# An antibody Fv against the bacterial UPF0102 protein A3J42_04385

A site that mixes oily side chains, charged groups and exposed backbone poses a chemical problem: a binder gains by covering the nonpolar parts, but pays for any polar group it strips of water without supplying a partner. The bacterial UPF0102 protein A3J42_04385 presented such a site, spread across helix, strands and loops.

Target sequence: MTDRKSLGRKGEDIACKALKRDRYKIVEKNYRCRQGEIDIIAEDKGKVLCFVEVKAKSSTGFGLPEEAVTRRKQSKIQAAAFSYIESKGLKSRAMRFDVVSVDLVSLVSRIIKNAFDADM

Starting Fv: VH: QVQLVQSGAEVKKPGASVKVSCKASGYTFTNHFMNWVRQAPGQGLEWMGDISPLSGKTQYDKKFQGRVTMTRDTSISTAYMELSRLRSDDTAVYYCARATLPSYHAYQIDVWGQGTTVTVSS VL: DIQMTQSPSFLSASVGDRVTITCRASQGISDHLAWYQQKPEKAPKRLIYAADYLDSGVPSRFSGSGSGTEFTLTISSLQPEDFATYYCQQYYSTPWTFGQGTKLEIK

This is the structural model for those sequences.
Amino acid sequence: MTDRKSLGRKGEDIACKALKRDRYKIVEKNYRCRQGEIDIIAEDKGKVLCFVEVKAKSSTGFGLPEEAVTRRKQSKIQAAAFSYIESKGLKSRAMRFDVVSVDLVSLVSRIIKNAFDADM
Amino acid sequence: QVQLVQSGAEVKKPGASVKVSCKASGYTFTNHFMNWVRQAPGQGLEWMGDISPLSGKTQYDKKFQGRVTMTRDTSISTAYMELSRLRSDDTAVYYCARATLPSYHAYQIDVWGQGTTVTVSS
Amino acid sequence: DIQMTQSPSFLSASVGDRVTITCRASQGISDHLAWYQQKPEKAPKRLIYAADYLDSGVPSRFSGSGSGTEFTLTISSLQPEDFATYYCQQYYSTPWTFGQGTKLEIK
């Protein structure tokens, strides 16, 4: 059964739709390098390059806040983001780290802009 | 704590080369562009270029293209700037300067080395 | 290349004074502007980034404003340790460029 990959892709598909609805343009999905990976790379209002982590759960308790991305995961996302930027020559672009939380049961999603800062 | 420690002062004759080192500590060296900036005596600051320590890719100001070489050694977290065919107007303090990680406000310089004085005289 | 022009180049003021330094970019740079303080024989120290974000540990008497092409650094009540040279710097596009500096001296 390969349903874990299906559920992961479903979470990312829901996140991409939520981002597009909020006027992001999807640039790339599932970027991987030696240093880490980034679920979605998108542009907000054509100006800010956003490195997006998708946190998908099969259920989320009512009223419970989405847990913050761990420092370890933040470090890996930051390293992968640097790899992307230097490979594409994007040093002078404004950049941001966003999270999309997705409830796979209700199909509700939430975009958390600027969810964490680099080097904090 | 983040630190950039540069090599010591140098005195050179015109036509020679100089290589300044910048040892980084307290952060992930390969996640931050390293910039080189110089300041002639009594003058302002002049950006020379930068290097990605991850790939070794460089970008130089046109003013220095052909005379400057920026390199790094990731095993010892050290960046290098070499300037060749030195002239007396290359006399300056040379700084390495770290750029921030990608953030909402783009890359910018947040940490400077202590500076390396290079004097070019006959 | 983007030229950065500071004014004034030289400023004489007393402890307790309010001081404003202006920086103009030759083209729009959004909010991609930093302010640095430099004391004699020392490396520059960043005070402000993104035009108006105060760096960690910088006293609240320092503030920045502006966007596009016009930017200001304000010191609301000068202290003895504030007498230094101040530089603006754009990081919107390479080559990164600095203003020529403003030397702030005690009257």

All structures and binding outcomes here were computed, and none was measured. Numbering runs sequentially along each chain, without an antibody scheme. Binder residues carry VH or VL, and unprefixed residues belong to the target. Each step was compared with the parent sequence, the best design up to that point.

## The helix face and the VH loops

Step 1 was VH S52T + VH L101T. VH Ser52 had hydrogen-bonded to Glu86 and rested against it, while VH Leu101 had touched Gln78 and Ala118. Once these swaps were made, the binder was predicted to grip far more loosely than the parent sequence, which was kept. No reliable complex emerged. Threonine branches close to the backbone and may have fitted poorly, but neither swap could be blamed individually.

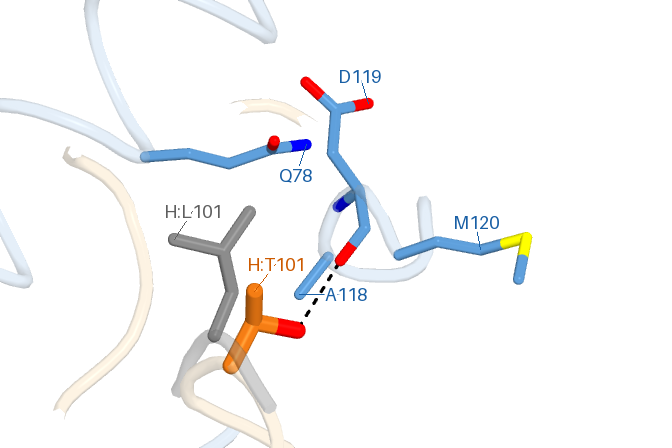
VH L101T is shown with the old side chain in gray, the new one in orange, and target Gln78, Ala118, Asp119 and Met120 in blue. The close-ups each come from a single predicted structure, whose polar contacts are dashed; the text goes by what most predictions agree on, which may be fewer bonds.

Step 2, VH L54T, replaced a CDR-H2 leucine that lay against Gln35, Phe82 and Ser83. The swap was a large predicted loss for binding and was dropped. The variant could not be placed with confidence; plausibly, the shorter, more polar threonine covered Phe82 less well.

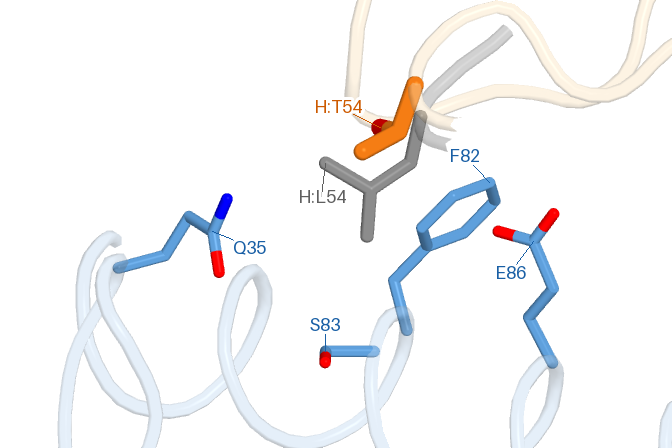
VH L54T is shown with target Gln35, Phe82, Ser83 and Glu86.

Step 3 combined VH N31T + VH F33W + VL Y92S + VL W96R. VH Asn31 had grazed Ala79 and Phe82, and VH Phe33 had contacted Phe82, Glu86 and Lys91. VL Tyr92 had made a backbone hydrogen bond to Ser92, and VL Trp96 had leaned on Lys91. The set left computed binding about unchanged and was not adopted.

VH Thr31 now met Ala79, and VH Trp33 covered Phe82 and Lys91. However, VL Ser92 only brushed target Ser92, and VL Arg96 put positive charge beside Lys91. VH Ser52 also lost its packing on Glu86, and VH Ser103 its backbone bond to Met95. Gains and costs may have cancelled.

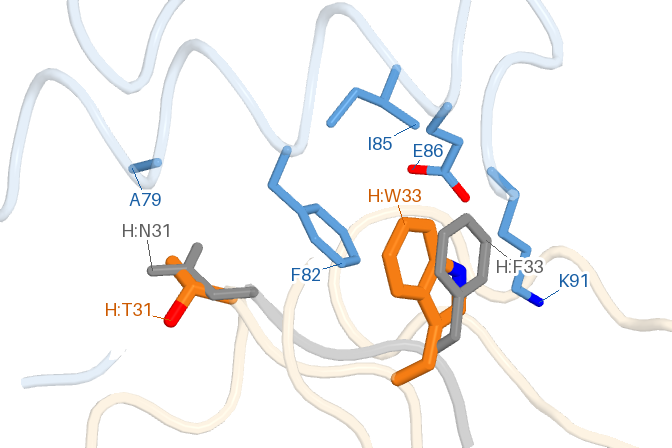
VH F33W and VH N31T are shown with target Ala79, Phe82, Glu86 and Lys91.

Step 4, VH N31Y + VH L101H, changed the asparagine near Ala79 and Phe82 and the leucine against Gln78 and Ala118. The pair seemed to leave predicted affinity far lower, so the parent sequence stayed. There was no trustworthy structure to inspect, and either tyrosine's bulk or histidine's polarity could have been responsible.

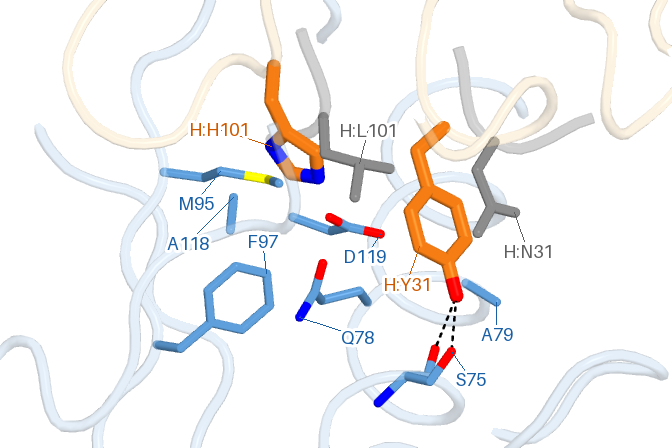
VH L101H and VH N31Y are shown with target Gln78, Ala79, Met95, Phe97 and Ala118.

Step 5, VH S103D, altered a CDR-H3 serine whose backbone hydrogen-bonded to that of Met95. With this swap, the binder was expected to hold the target much more loosely than the parent sequence did, and it was set aside. Its placement was uncertain. A backbone bond draws the side chain close too, and a carboxylate may have been costly to shield from water there.

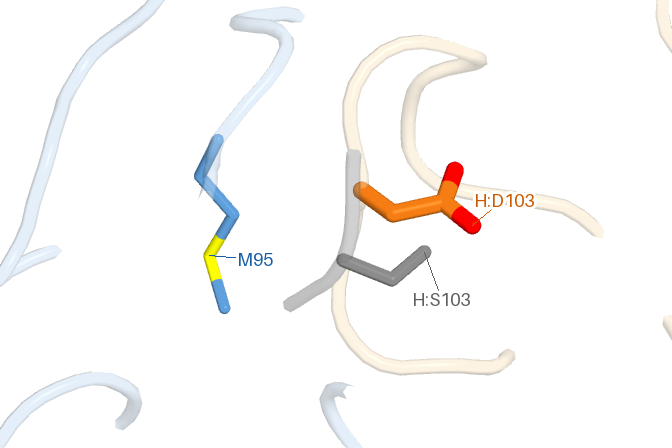
VH S103D is shown with target Met95.

Step 6, VH L54E, returned to the leucine on Gln35, Phe82 and Ser83. It was a large loss for modelled binding and was discarded. No dependable pose was found. Taken with the threonine result, this suggested that the position needed a nonpolar side chain against Phe82.

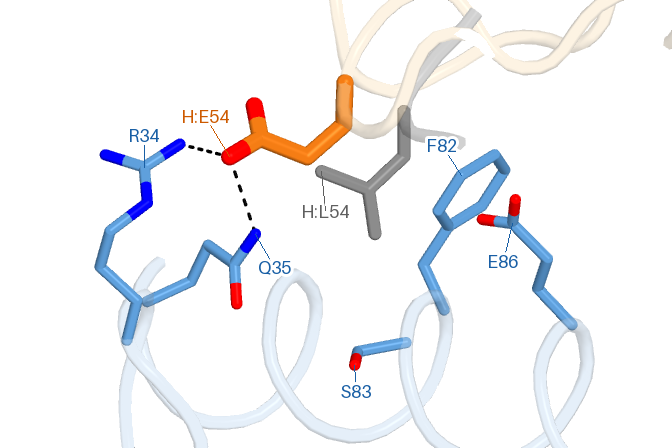
VH L54E is shown with target Arg34, Gln35, Phe82, Ser83 and Glu86.

## Around Phe82, Glu86 and Lys91

Step 7, VH L101F, exchanged the leucine touching Gln78 and Ala118. It strengthened predicted binding and entered the parent sequence. The ring kept those neighbours and also reached Ala81, Phe82, Ile85 and Phe97, probably filling nonpolar space between helix and strand more fully in this background.

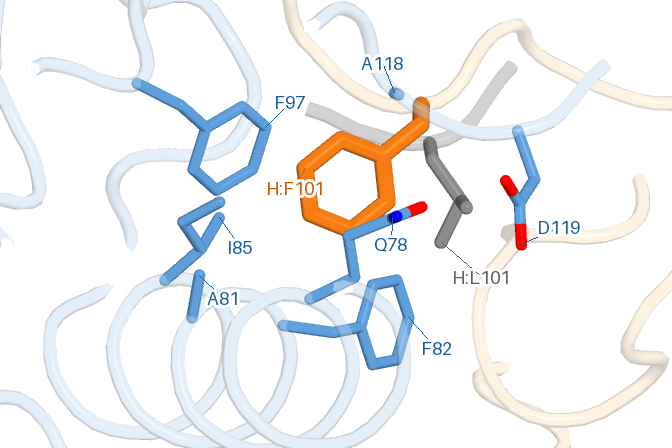
VH L101F is shown with target Gln78, Ala81, Phe82, Ile85, Phe97 and Ala118.

Step 8, VH Q59P, replaced a glutamine that scarcely reached Lys91. It appeared to leave computed affinity about where it was, and was not retained. Proline was similarly peripheral. VH Pro53 gained contact with Phe82 while VH Ser52 lost its hydrogen bond to Glu86, perhaps an even trade.

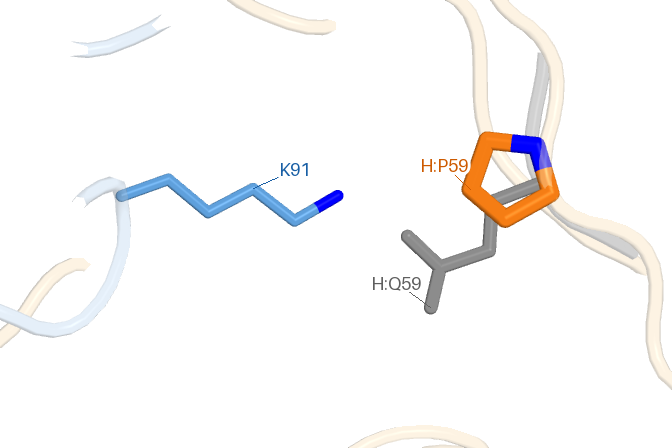
VH Q59P is shown with target Lys91.

Step 9, VH S52G, removed the side chain that touched and hydrogen-bonded to Glu86. The binder was then predicted to grip about as tightly as the parent sequence, which remained in place. Glycine hardly met Glu86, but VH Leu54 and VH Ser55 gained backbone hydrogen bonds to it, and VH Pro53 settled against Phe82. The loop apparently compensated for the missing hydroxyl.

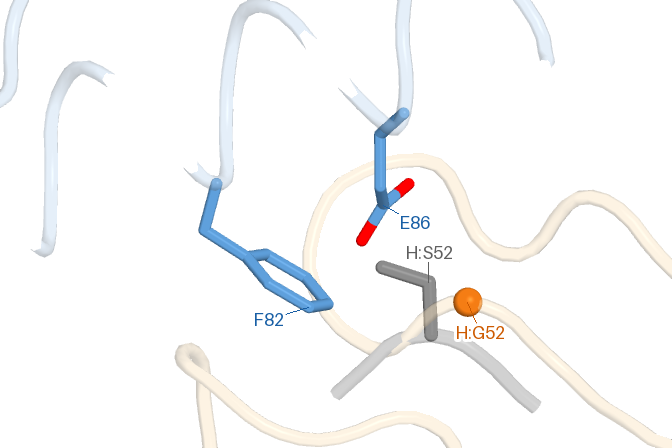
VH S52G is shown with target Phe82 and Glu86.

Step 10 was VH F33E + VH Q59L. The phenylalanine had rested on Phe82 and Lys91, and the glutamine had skimmed Lys91. The pair was a large predicted loss for binding and was dropped. Without a credible pose, losing the aromatic ring was a plausible cause, though it could not be separated from the other swap.

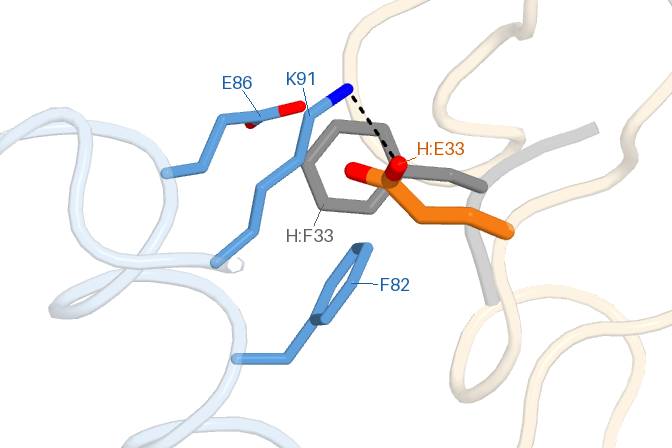
VH F33E is shown with target Phe82, Glu86 and Lys91.

## The target's tail, the Met95 strand and nearby charges

Step 11 was VH R98F + VH F101L. VH Arg98 had hydrogen-bonded to the backbone of Met120, and VH Phe101 had sat among Gln78, Ala81, Phe82, Ile85, Phe97 and Ala118. Together the swaps strengthened modelled binding, and both were carried forward.

VH Phe98 and VH Tyr27 now lay against Met120, while the restored VH Leu101 met Ile85 and Met95. Lys91 gained a hydrogen bond from VH Gln59 and contact with VL Trp96, although Met95 lost its packing with VH Pro102 and its backbone bond with VH Ser103. Since leucine had ranked below phenylalanine in step 7, VH R98F may have driven the gain or changed what suited VH position 101, but it was never tested alone.

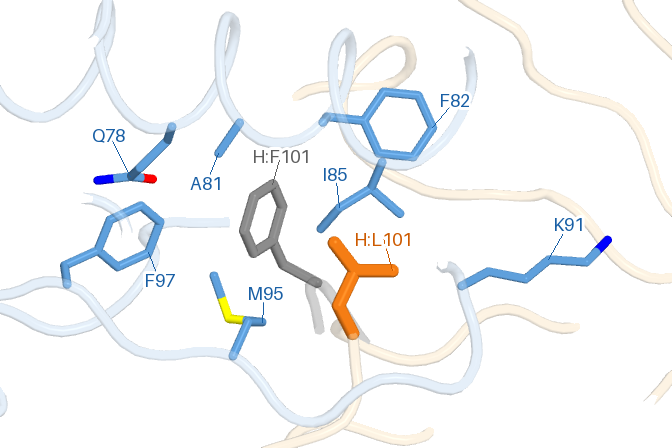
VH F101L is shown with target Gln78, Phe82, Ile85, Met95 and Phe97.

Step 12, VH Q59V, replaced the glutamine now hydrogen-bonded to Lys91. It seemed to leave predicted affinity higher and joined the parent sequence. Valine only grazed Lys91, so its own contacts did not explain the result. The benefit may have been indirect, as VH Ser103 gained a hydrogen bond to the Met95 backbone and VH Ala106 reached Asp117.

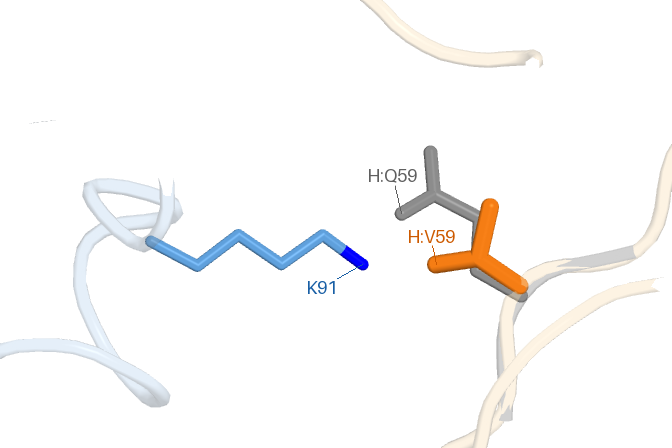
VH Q59V is shown with target Lys91.

Step 13, VH S55R, changed a serine that hydrogen-bonded to Glu86. Once it was made, the binder was expected to grip far more loosely than the parent sequence, and serine was kept. Yet arginine lay against Glu86, formed a salt bridge with it and hydrogen-bonded to Ser83. Elsewhere, VH Thr28 lost its bond to the Met120 backbone, and VH Pro102 left Ser92 and Arg93. Accommodating the long side chain may have cost more across the interface than the salt bridge returned.

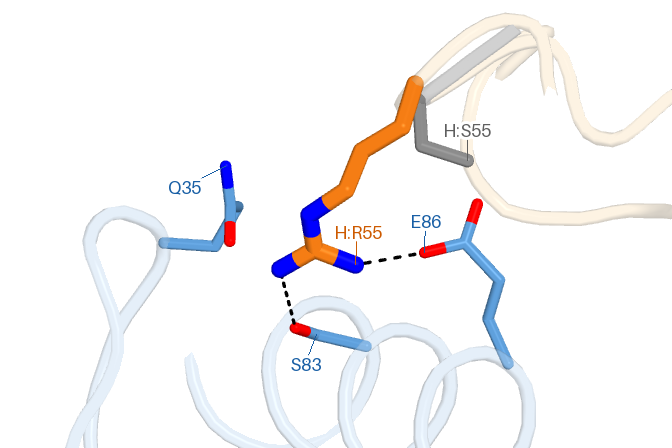
VH S55R is shown with target Gln35, Ser83 and Glu86.

Step 14 combined VH L101F + VH Y104G + VH Y107I + VL T94D. VH Leu101 had touched Met95, and VH Tyr104 had covered Lys47, Val48 and Ala94. VH Tyr107 had only brushed Asp117, as VL Thr94 had Lys91. The combination was a predicted gain for binding and became the parent sequence.

The binder shifted on the target, with VH Phe101 against Met95, Phe97 and Ala118. VH Gly104 and VH His105 paired their backbones with Met95, and VH Ser103 hydrogen-bonded to Asn114. VH Ile107 touched Met95 and Lys91 and bonded backbone to backbone with the latter, while VL Asp94 formed a salt bridge to the same lysine. VH Tyr27 and VH Thr28 lost their contacts with Met120. Removing the bulky tyrosines may have let CDR-H3 approach the strand, but no single swap could be credited.

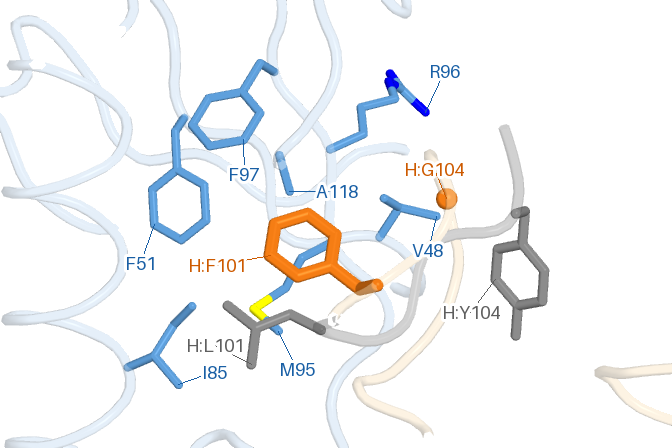
VH L101F and VH Y104G are shown with target Val48, Met95, Arg96, Phe97 and Ala118.

## The interface as a whole

The best design came from step 14 and was predicted to bind far better than the start. It carried VH Q59V + VH R98F + VH L101F + VH Y104G + VH Y107I + VL T94D.

Final Fv: VH: QVQLVQSGAEVKKPGASVKVSCKASGYTFTNHFMNWVRQAPGQGLEWMGDISPLSGKTVYDKKFQGRVTMTRDTSISTAYMELSRLRSDDTAVYYCAFATFPSGHAIQIDVWGQGTTVTVSS VL: DIQMTQSPSFLSASVGDRVTITCRASQGISDHLAWYQQKPEKAPKRLIYAADYLDSGVPSRFSGSGSGTEFTLTISSLQPEDFATYYCQQYYSDPWTFGQGTKLEIK

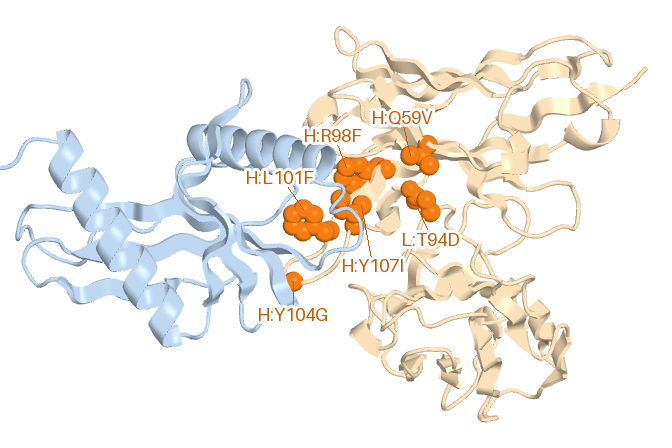
The final complex is shown with the target in pale blue, the binder in pale orange, and side chains that differ from the start as orange spheres.

The predictions favored nonpolar cover for Phe82, from an aromatic ring at VH 33 and leucine at VH 54, and a large hydrophobic side chain at VH 101 near Met95 and Phe97. Beside Glu86 they favored small residues: serine or glycine at VH 52 and serine at VH 55. Valine was preferred to glutamine at VH 59.

In the best model, VH Asp50 and VL Asp94 met the charge of Lys91, while VH Ile107 and VL Trp96 lay against it. CDR-H3, with VH Gly104, paired its backbone with Met95. Support for the swaps at VH 98, 104 and 107 and VL 94 came only from combinations.

The predictions disfavored polar or charged replacements at VH 54, arginine at VH 55 and aspartate at VH 103. On the less certain evidence of paired swaps, they also argued against glutamate at VH 33 and polar side chains at VH 101.